An antibody against this site on the SH2 domain of human Src-like-adapter faced two kinds of chemistry at once. Arginines and lysines, which are costly to strip of water, lay beside aromatic and aliphatic side chains that favor burial, and one set of loops had to accommodate both.

Target sequence: WLFEGLGRDKAEELLQLPDTKVGSFMIRESETKKGFYSLSVRHRQVKHYRIFRLPNNWYYISPRLTFQCLEDLVNHYSEVADGLCCVLTTPC

Starting Fv, with heavy (HC) and light (LC) variable domains: VH: QVQLVQSGAEVKKPGASVKVSCKAFGYTFTSYAIHWVRQAPGQGLEWVGWIFISLGFTKYAQKFQGRVTMTRDTSISTAYMELSRLRSDDTAVYYCARLVVNPPRTDEGVWGQGTMVTVSS VL: DIQMTQSPSSVSASVGDRVTIACRASQDIDDLLNWYQQRPGKAPQLLIYAADELRSGVPSRFSGSGSGTDFTLTINSLQPEDFATYYCQQSWDQSFTFGGGTKLEIK

Predicted structure:
């Protein structure tokens, strides 16, 4: 589910392919800013969420909940939407 | 009834420091970041920085780096902003706020009432 | 830093008019753009988050659109209480930059 150097427009193109289902998602690293991640999720439309880094190298989307690694973040949001547009279901 | 209540107005001379407090009510203080935003008279909003309450991490806007310190006391649910080496162009209303960071399902934007800081000779 | 440019800086309009305010980011910020309303002497209040999501309790005459770098706030059928200053603000990079503001004045 992790894509390096993939932009928002390409992520939307991939997540809008006809066989893509609700909750299909990817994590992408910014083309221009290394270490900057975003989560892209297909619901009715594709939604994008910044994944922020803390100085201790933990990750968060919302300050209510922090994660040690991207895998833990994906596992959490695969179990509960918790403010996202839907739960994460299928890696793109 | 989420609420942020700030300390009262301050009048300072150039070169002094000011410390503004922001007390949180009605929510779990440690679950959010607190942002500080200022507004000079007749001017727009200017982001000063934020503090990640649970962990104490901070980030400051470049122009305030080295002059601003943000802290919190979780035992009294209070955030603080201290600005040093004040000059007349630091005269502004200073707000604390919970700003919306990502698209949340709930609307969490909450602002304090503002604290006027006047810097004059 | 991400710069946010609003236009126009001010606009005069009458009750019942439709007004459009533009905001441009210096880089792609996805849809991580918020709109605030500030009435004189008051703290700013959130109107719209995620470019097009209305905050609970905000009248449906307010709408937002855009993604990437170009964003728009639209107010349909202006009411007397809508005369205020409007700010866009990005939340993409944790520096939380505001636009310069657009003052909406009664004509």
């Amino acid at each position: 589910w992790l894509f390096e150097g993939l932009g928002r427009d390409k992520a939307e193109e991939l997540l809008q392919l006809p066989d893509t289902k609700v909750g299909s998602f990817m994590i992408r690293e910014s083309e221009t800013k290394k270490g900057f991640y975003s989560l892209s999720v297909r619901h009715r439309q594709v939604k994008h969420y910044r994944i922020f880094r803390l100085p201790n190298n933990w990750y968060y989307i919302s300050p209510r909940l922090t994660f040690q690694c991207l895998e833990d973040l994906v596992n959490h949001y695969s179990e509960v939407a918790d403010g996202l547009c839907c739960v994460l279901t299928t890696p793109c | 009834q989420v609420q942020l209540v700030q300390s009262g107005a301050e009048v300072k001379k150039p070169g002094a420091s000011v410390k503004v407090s922001c007390k949180a009510f009605g929510y779990t203080f440690t679950s959010y970041a607190i942002h500080w935003v200022r507004q000079a008279p007749g001017q727009g909003l200017e982001w000063v920085g934020w503090i990640f309450i649970s962990l104490g991490f901070t980030k400051y806007a470049q122009k305030f780096q080295g002059r601003v310190t943000m802290t919190r006391d979780t035992s009294i649910s209070t955030a603080y902003m201290e600005l040093s080496r004040l000059r007349s162009d630091d005269t502004a209303v200073y707000y604390c706020a919970r700003l919306v960071v990502n698209p949340p399902r709930t609307d969490e934007g909450v602002w304090g009432q503002g604290t006027m800081v006047t810097v004059s000779s | 830093d991400i710069q946010m440019t609003q236009s126009p800086s001010s606009v005069s309009a009458s009750v019942g008019d439709r007004v459009t305010i533009a905001c441009r980011a210096s880089q792609d910020i996805d849809d991580l753009l918020n709109w605030y309303q500030q009435r004189p002497g008051k703290a700013p209040q959130l109107l719209i988050y995620a470019a097009d999501e209305l905050r609970s309790g905000v009248p449906s005459r307010f709408s937002g659109s855009g993604s990437g770098t170009d964003f728009t706030l639209t107010i349909n059928s202006l009411q007397p209480e809508d005369f205020a200053t409007y700010y866009c603000q990005q939340s993409w990079d944790q520096s939380f930059t505001f636009g310069g503001g657009t003052k909406l004045e009664i004509k």

All structures and binding outcomes here were predictions, with no experimental measurements behind them. Numbering ran sequentially along each chain rather than by an antibody scheme, and residues without an HC or LC label belong to the target.

In the starting model, HC Phe52 and HC Phe57 covered the surface around Leu54, while CDR-H3 lay against Tyr49, Phe52 and Ile61. Acidic LC residues paired with Arg8, Arg28 and Lys47. Each step edited the best design so far, the incumbent, and was compared with it.

In step 1, the combination of HC p.Phe52Met, LC p.Gln27Tyr and LC p.Asp31Gln was neutral for predicted affinity and was not kept. In CDR-H2, methionine preserved the ring's contacts with Leu54, Tyr60 and Pro63 but missed Thr66. In CDR-L1, tyrosine traded a hydrogen bond to Lys33 for bonds to Ser30 and Thr32, while LC position 31 lost a faint contact with His48. Gains and losses among the edits could have cancelled.

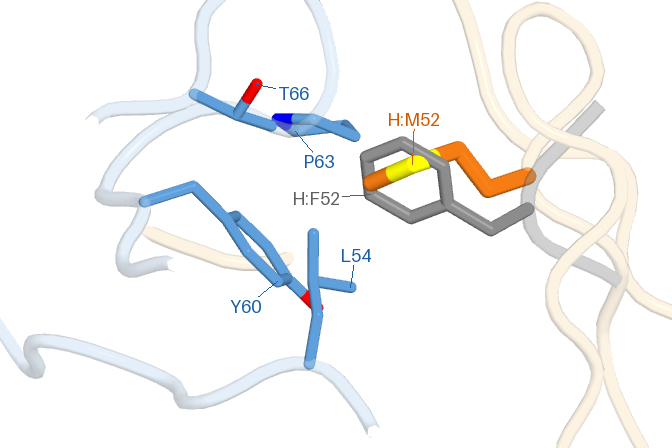
HC p.Phe52Met is shown with the old side chain in gray, the new one in orange, and target Leu54, Tyr60, Pro63 and Thr66 in blue. Only one of the repeated predictions is pictured each time, with dashes for its possible hydrogen bonds; a bond that most other predictions lack is treated as absent in the text.

Step 2 assessed HC p.Asn102Ile, and the variant was predicted to bind less strongly than the incumbent. This CDR-H3 asparagine had rested against Tyr49 and Ile61 and hydrogen-bonded to the backbone of Arg50 and Ile61. Isoleucine, whose side chain cannot form such bonds, only grazed Tyr49 and Ile61. The amide probably served as an anchor, a reminder that hydrophobic surroundings can still contain backbone groups needing a polar partner.

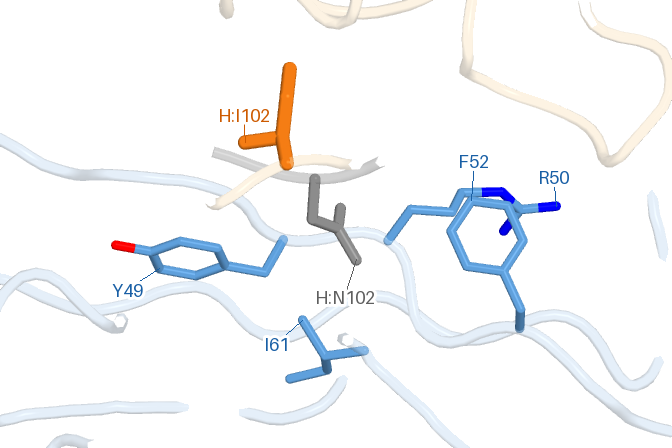
HC p.Asn102Ile is shown with target Tyr49, Arg50, Phe52 and Ile61.

For step 3, modeling suggested that HC p.Phe57Asn greatly loosened binding. The CDR-H2 phenylalanine had covered Leu54, Pro55 and Asn56. The variant could not be placed reliably on the target, so its contacts were unknown, but a small polar amide was plausibly a poor replacement for a broad nonpolar face.

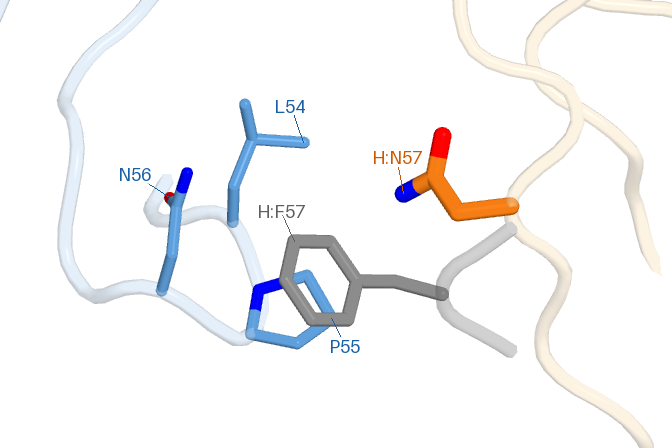
HC p.Phe57Asn is shown with target Leu54, Pro55 and Asn56.

In step 4, the HC p.Phe52Leu substitution reduced predicted affinity. Leucine retained Leu54 but lost Tyr60, Pro63 and Thr66, and new bonds from HC Thr106 and HC Asp107 to Arg64 did not make up the difference. The longer methionine of step 1 had still reached Tyr60 and Pro63. Although it came with other edits, the comparison suggested that reach mattered here as well as hydrophobicity.

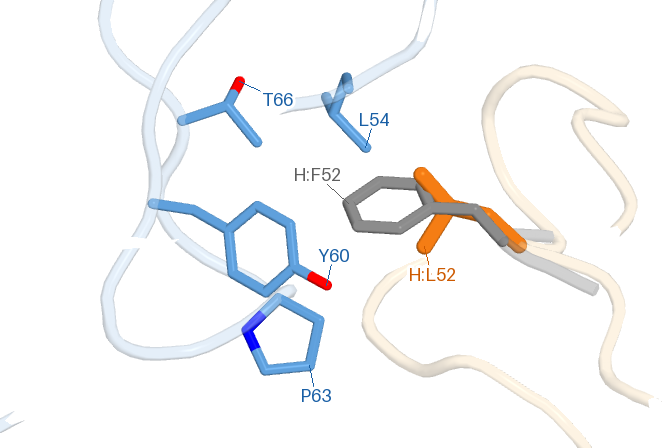
HC p.Phe52Leu is shown with target Leu54, Tyr60, Pro63 and Thr66.

Step 5 examined LC p.Gln27Gly, which was predicted to bind about as strongly as the incumbent. Removing the side chain removed its hydrogen bond to Lys33, while elsewhere LC Glu53 gained one to Gln45. The Lys33 bond appeared dispensable, as often happens where water can supply an equivalent partner.

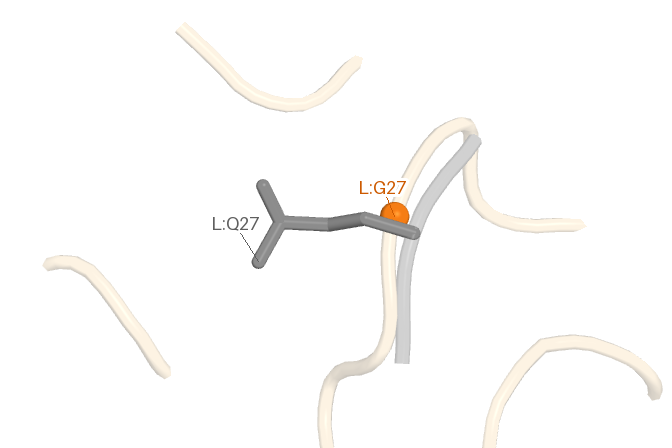
LC p.Gln27Gly is shown with the old binder laid onto the new pose and no target residue near enough to draw.

In step 6, the modeled complex suggested that HC p.Trp50Leu, HC p.Val101Tyr and LC p.Asp31Tyr together probably loosened binding. HC Leu50 lost the tryptophan's marginal contacts with Leu54 and Tyr60, while HC Tyr101 kept target Phe52 and added Pro63. LC Tyr31 settled against Arg8, His48 and Tyr49 and bonded to the backbone from His48 to Arg50. Meanwhile, HC Asn102 exchanged its backbone partners Arg50 and Ile61 for His48. That disturbance may have outweighed the new contacts, though no single edit could be blamed.

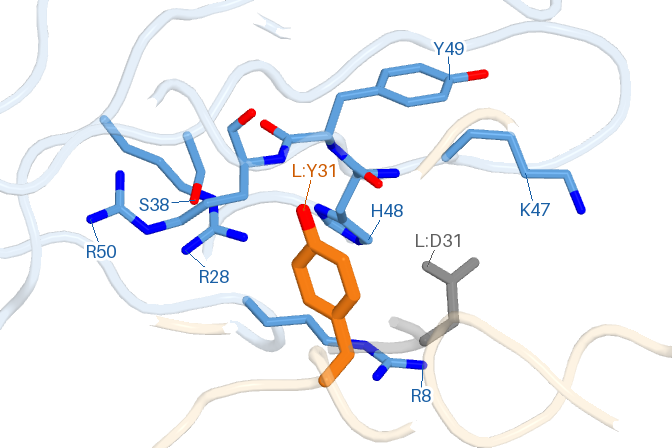
LC p.Asp31Tyr is shown with target Arg8, Arg28, Ser38, Lys47, His48, Tyr49 and Arg50.

The HC p.Val101Leu substitution of step 7 was neutral with respect to computed affinity. Valine had touched target Phe52, and leucine reached Tyr60 and Pro63 as well. However, HC Ser31 lost its backbone hydrogen bond with Arg64, and HC Asn102 no longer nestled against Ile61, so the local gain may have been offset.

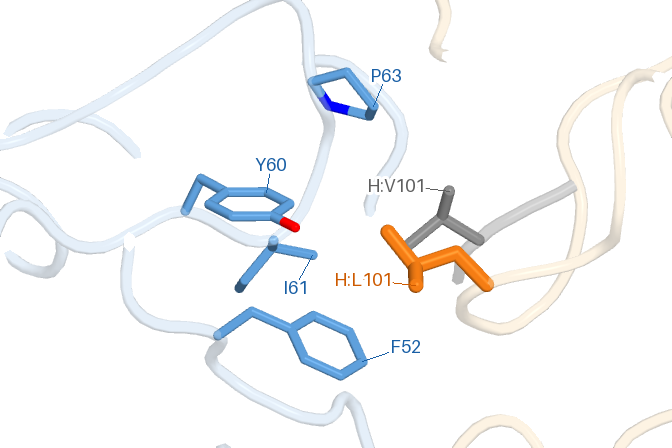
HC p.Val101Leu is shown with target Phe52, Tyr60, Ile61 and Pro63.

Step 8 assessed HC p.Arg105Lys, and predicted binding stayed level with the incumbent. The CDR-H3 arginine had leaned on Gly83, which lysine only brushed. The edit conserved the charge and weakened a contact that seemed to contribute little.

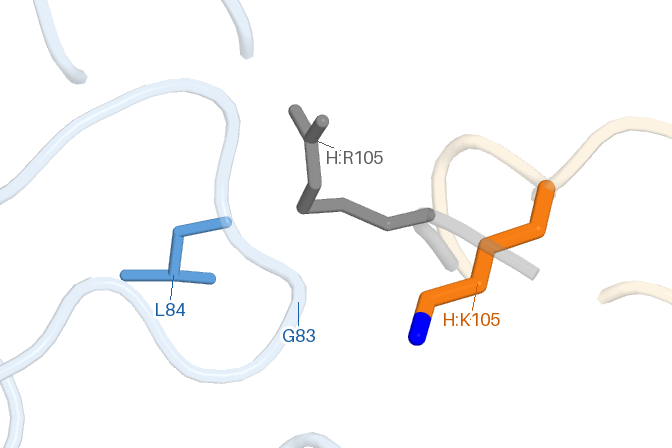
HC p.Arg105Lys is shown with target Gly83 and Leu84.

For step 9, the model suggested that HC p.Arg105Ser left binding essentially unchanged. Serine gave up the Gly83 contact and found no lasting replacement. Neither length nor positive charge therefore seemed necessary at this position, and the starting design remained the incumbent.

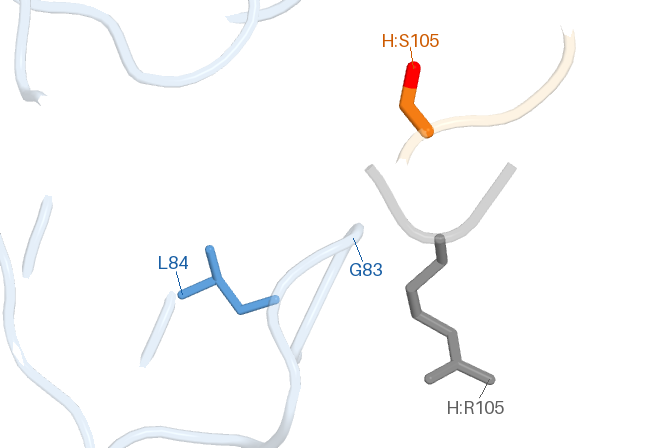
HC p.Arg105Ser is shown with target Gly83 and Leu84.

In step 10, the HC p.Ala33Ile substitution enhanced predicted affinity and was carried forward. The CDR-H1 alanine had scarcely reached Pro63, whereas isoleucine fitted against both Tyr60 and Pro63. The larger branched side chain probably filled spare room on the hydrophobic surface that HC Phe52 already used. The gain came despite loss of the backbone bond between HC Ser31 and Arg64.

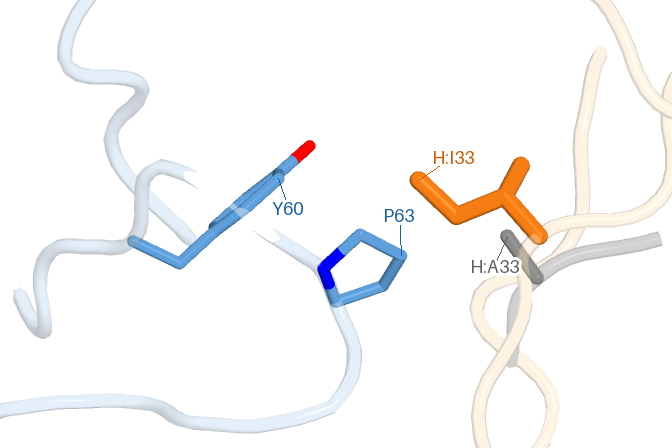
HC p.Ala33Ile is shown with target Tyr60 and Pro63.

Step 11 tested LC p.Gln94Glu, and the variant was computed to bind about as strongly as the new incumbent, which stayed in place. In CDR-L3, glutamate kept the glutamine's contact with target Phe52 and its bond to the Arg53 backbone, and added a salt bridge to Arg50. LC Trp92, however, stopped resting on Arg50. That loss, or the cost of desolvating a carboxylate, may have absorbed the benefit.

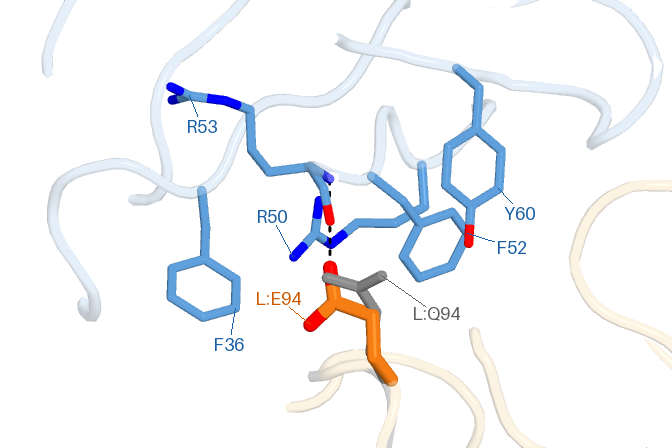
LC p.Gln94Glu is shown with target Phe36, Arg50, Phe52, Arg53 and Tyr60.

In step 12, the modeled complex suggested that HC p.Ser31Asp tightened binding, and the edit joined HC Ile33 in the incumbent. Both the old and the new CDR-H1 residue lay against Arg64, so the contacts did not explain the gain. Attraction between the carboxylate and the nearby arginine was a reasonable inference, although no salt bridge appeared.

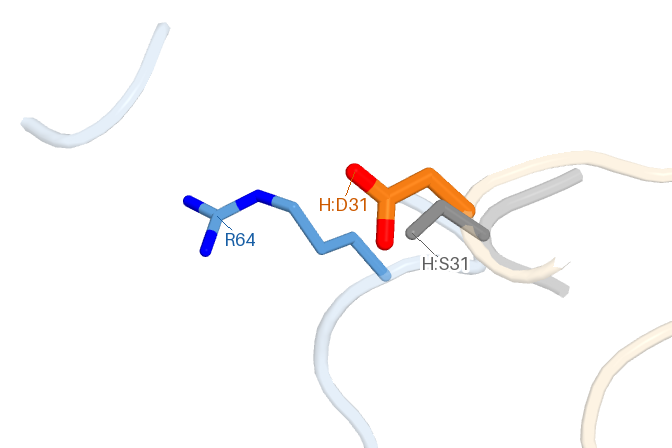
HC p.Ser31Asp is shown with target Arg64.

Step 13 repeated HC p.Arg105Lys in this background, where it was neutral for predicted affinity and was not adopted. The arginine by now only skimmed Ser62, and lysine made no persistent contact. As in step 8, there seemed to be little to lose.

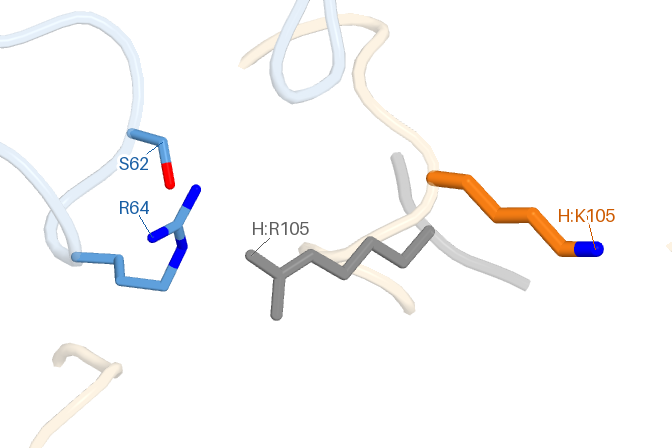
HC p.Arg105Lys is shown with target Ser62 and Arg64.

Step 14 assessed HC p.Val101Ile, and the variant was expected to bind about as well as the incumbent, so valine stayed. Isoleucine met target Phe52 just as valine had, with mixed gains and losses elsewhere. Together with step 7, this suggested that extra aliphatic bulk at this position bought little.

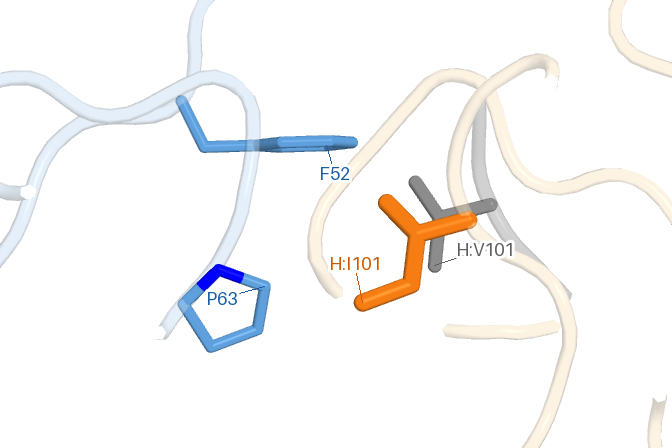
HC p.Val101Ile is shown with target Phe52 and Pro63.

In step 15, modeling suggested that HC p.Pro104Leu, HC p.Arg105Lys and LC p.Asp31Ser together tightened binding, and all three were kept. HC Pro104 had made no stable contact, but leucine lay against Tyr49, Ser62 and Gly83. HC Lys105 replaced the arginine's glancing contact at Ser62 with a contact at Cys85 and a backbone-to-backbone hydrogen bond to Gly83. LC Asp31, which by then formed a salt bridge with Arg8, gave way to a serine that hydrogen-bonded to the same residue.

Replacing proline adds backbone freedom, and leucine adds nonpolar reach, so the loop may have seated itself more closely. Lysine alone had twice been neutral, which fitted that reading, but neither the leucine nor the serine was tested separately and the credit belonged to the set.

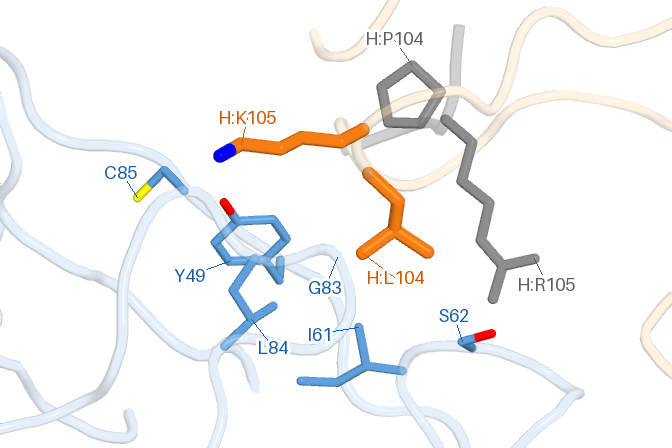
HC p.Pro104Leu and HC p.Arg105Lys are shown with target Tyr49, Ile61, Ser62, Gly83, Leu84 and Cys85, with the old binder laid onto the new pose.

In step 16, the LC p.Trp92Pro substitution reduced predicted affinity and was discarded. The CDR-L3 tryptophan had lain against Phe36 and Arg50. Proline preserved the Phe36 contact and the backbone hydrogen bond to Arg50 but no longer covered that arginine, and LC Gln94 lost its bond to Tyr60. An indole offers arginine a broad, electron-rich face, and its removal probably contributed to the decline.

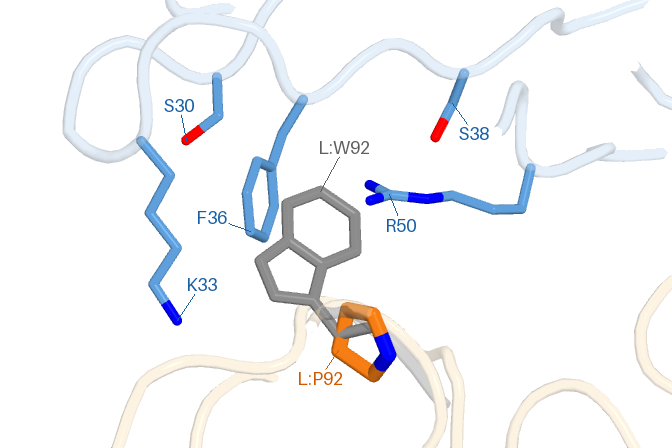
LC p.Trp92Pro is shown with target Ser30, Lys33, Phe36, Ser38 and Arg50.

The best design overall came from step 15 and was predicted to bind far better than the start, with a confidently modeled interface. It carried HC p.Ser31Asp, HC p.Ala33Ile, HC p.Pro104Leu, HC p.Arg105Lys and LC p.Asp31Ser.

Final sequences: VH: QVQLVQSGAEVKKPGASVKVSCKAFGYTFTDYIIHWVRQAPGQGLEWVGWIFISLGFTKYAQKFQGRVTMTRDTSISTAYMELSRLRSDDTAVYYCARLVVNPLKTDEGVWGQGTMVTVSS VL: DIQMTQSPSSVSASVGDRVTIACRASQDIDSLLNWYQQRPGKAPQLLIYAADELRSGVPSRFSGSGSGTDFTLTINSLQPEDFATYYCQQSWDQSFTFGGGTKLEIK

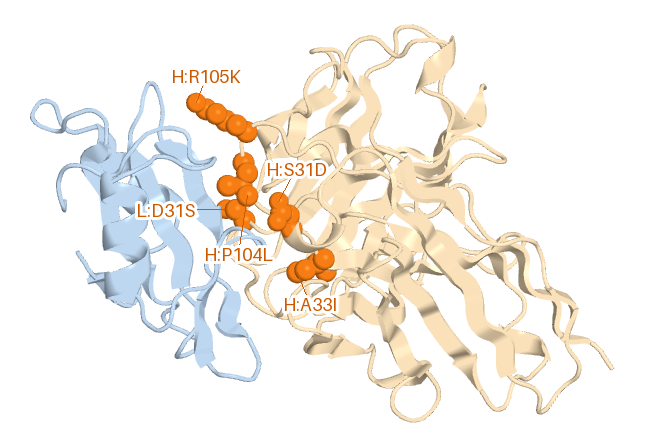
The whole final complex is shown with the target in pale blue, the binder in pale orange, and the side chains that differ from the start as orange spheres.

Taken together, the predictions favored broad nonpolar coverage of Leu54, Pro55, Tyr60 and Pro63, supplied by phenylalanines at HC 52 and HC 57 and isoleucine at HC 33. They also favored an amide at HC 102 to bond with the target backbone, tryptophan at LC 92 beside Phe36 and Arg50, and aspartate at HC 31 near Arg64. HC Leu104, HC Lys105 and LC Ser31 were favored as a group. LC Asp30, LC Asp52 and LC Glu53 met Arg28, Arg8 and Lys47 respectively, although their importance went untested.

Valine sufficed at HC 101, and LC 27 and HC 105 tolerated small residues in the starting background. The changes to avoid were a hydrophobic replacement for HC Asn102, a small polar residue at HC 57, a side chain at HC 52 that fell short of Tyr60 and Pro63, and proline at LC 92. An added contact or salt bridge did not by itself improve predicted binding, and each had to be weighed against what was lost elsewhere.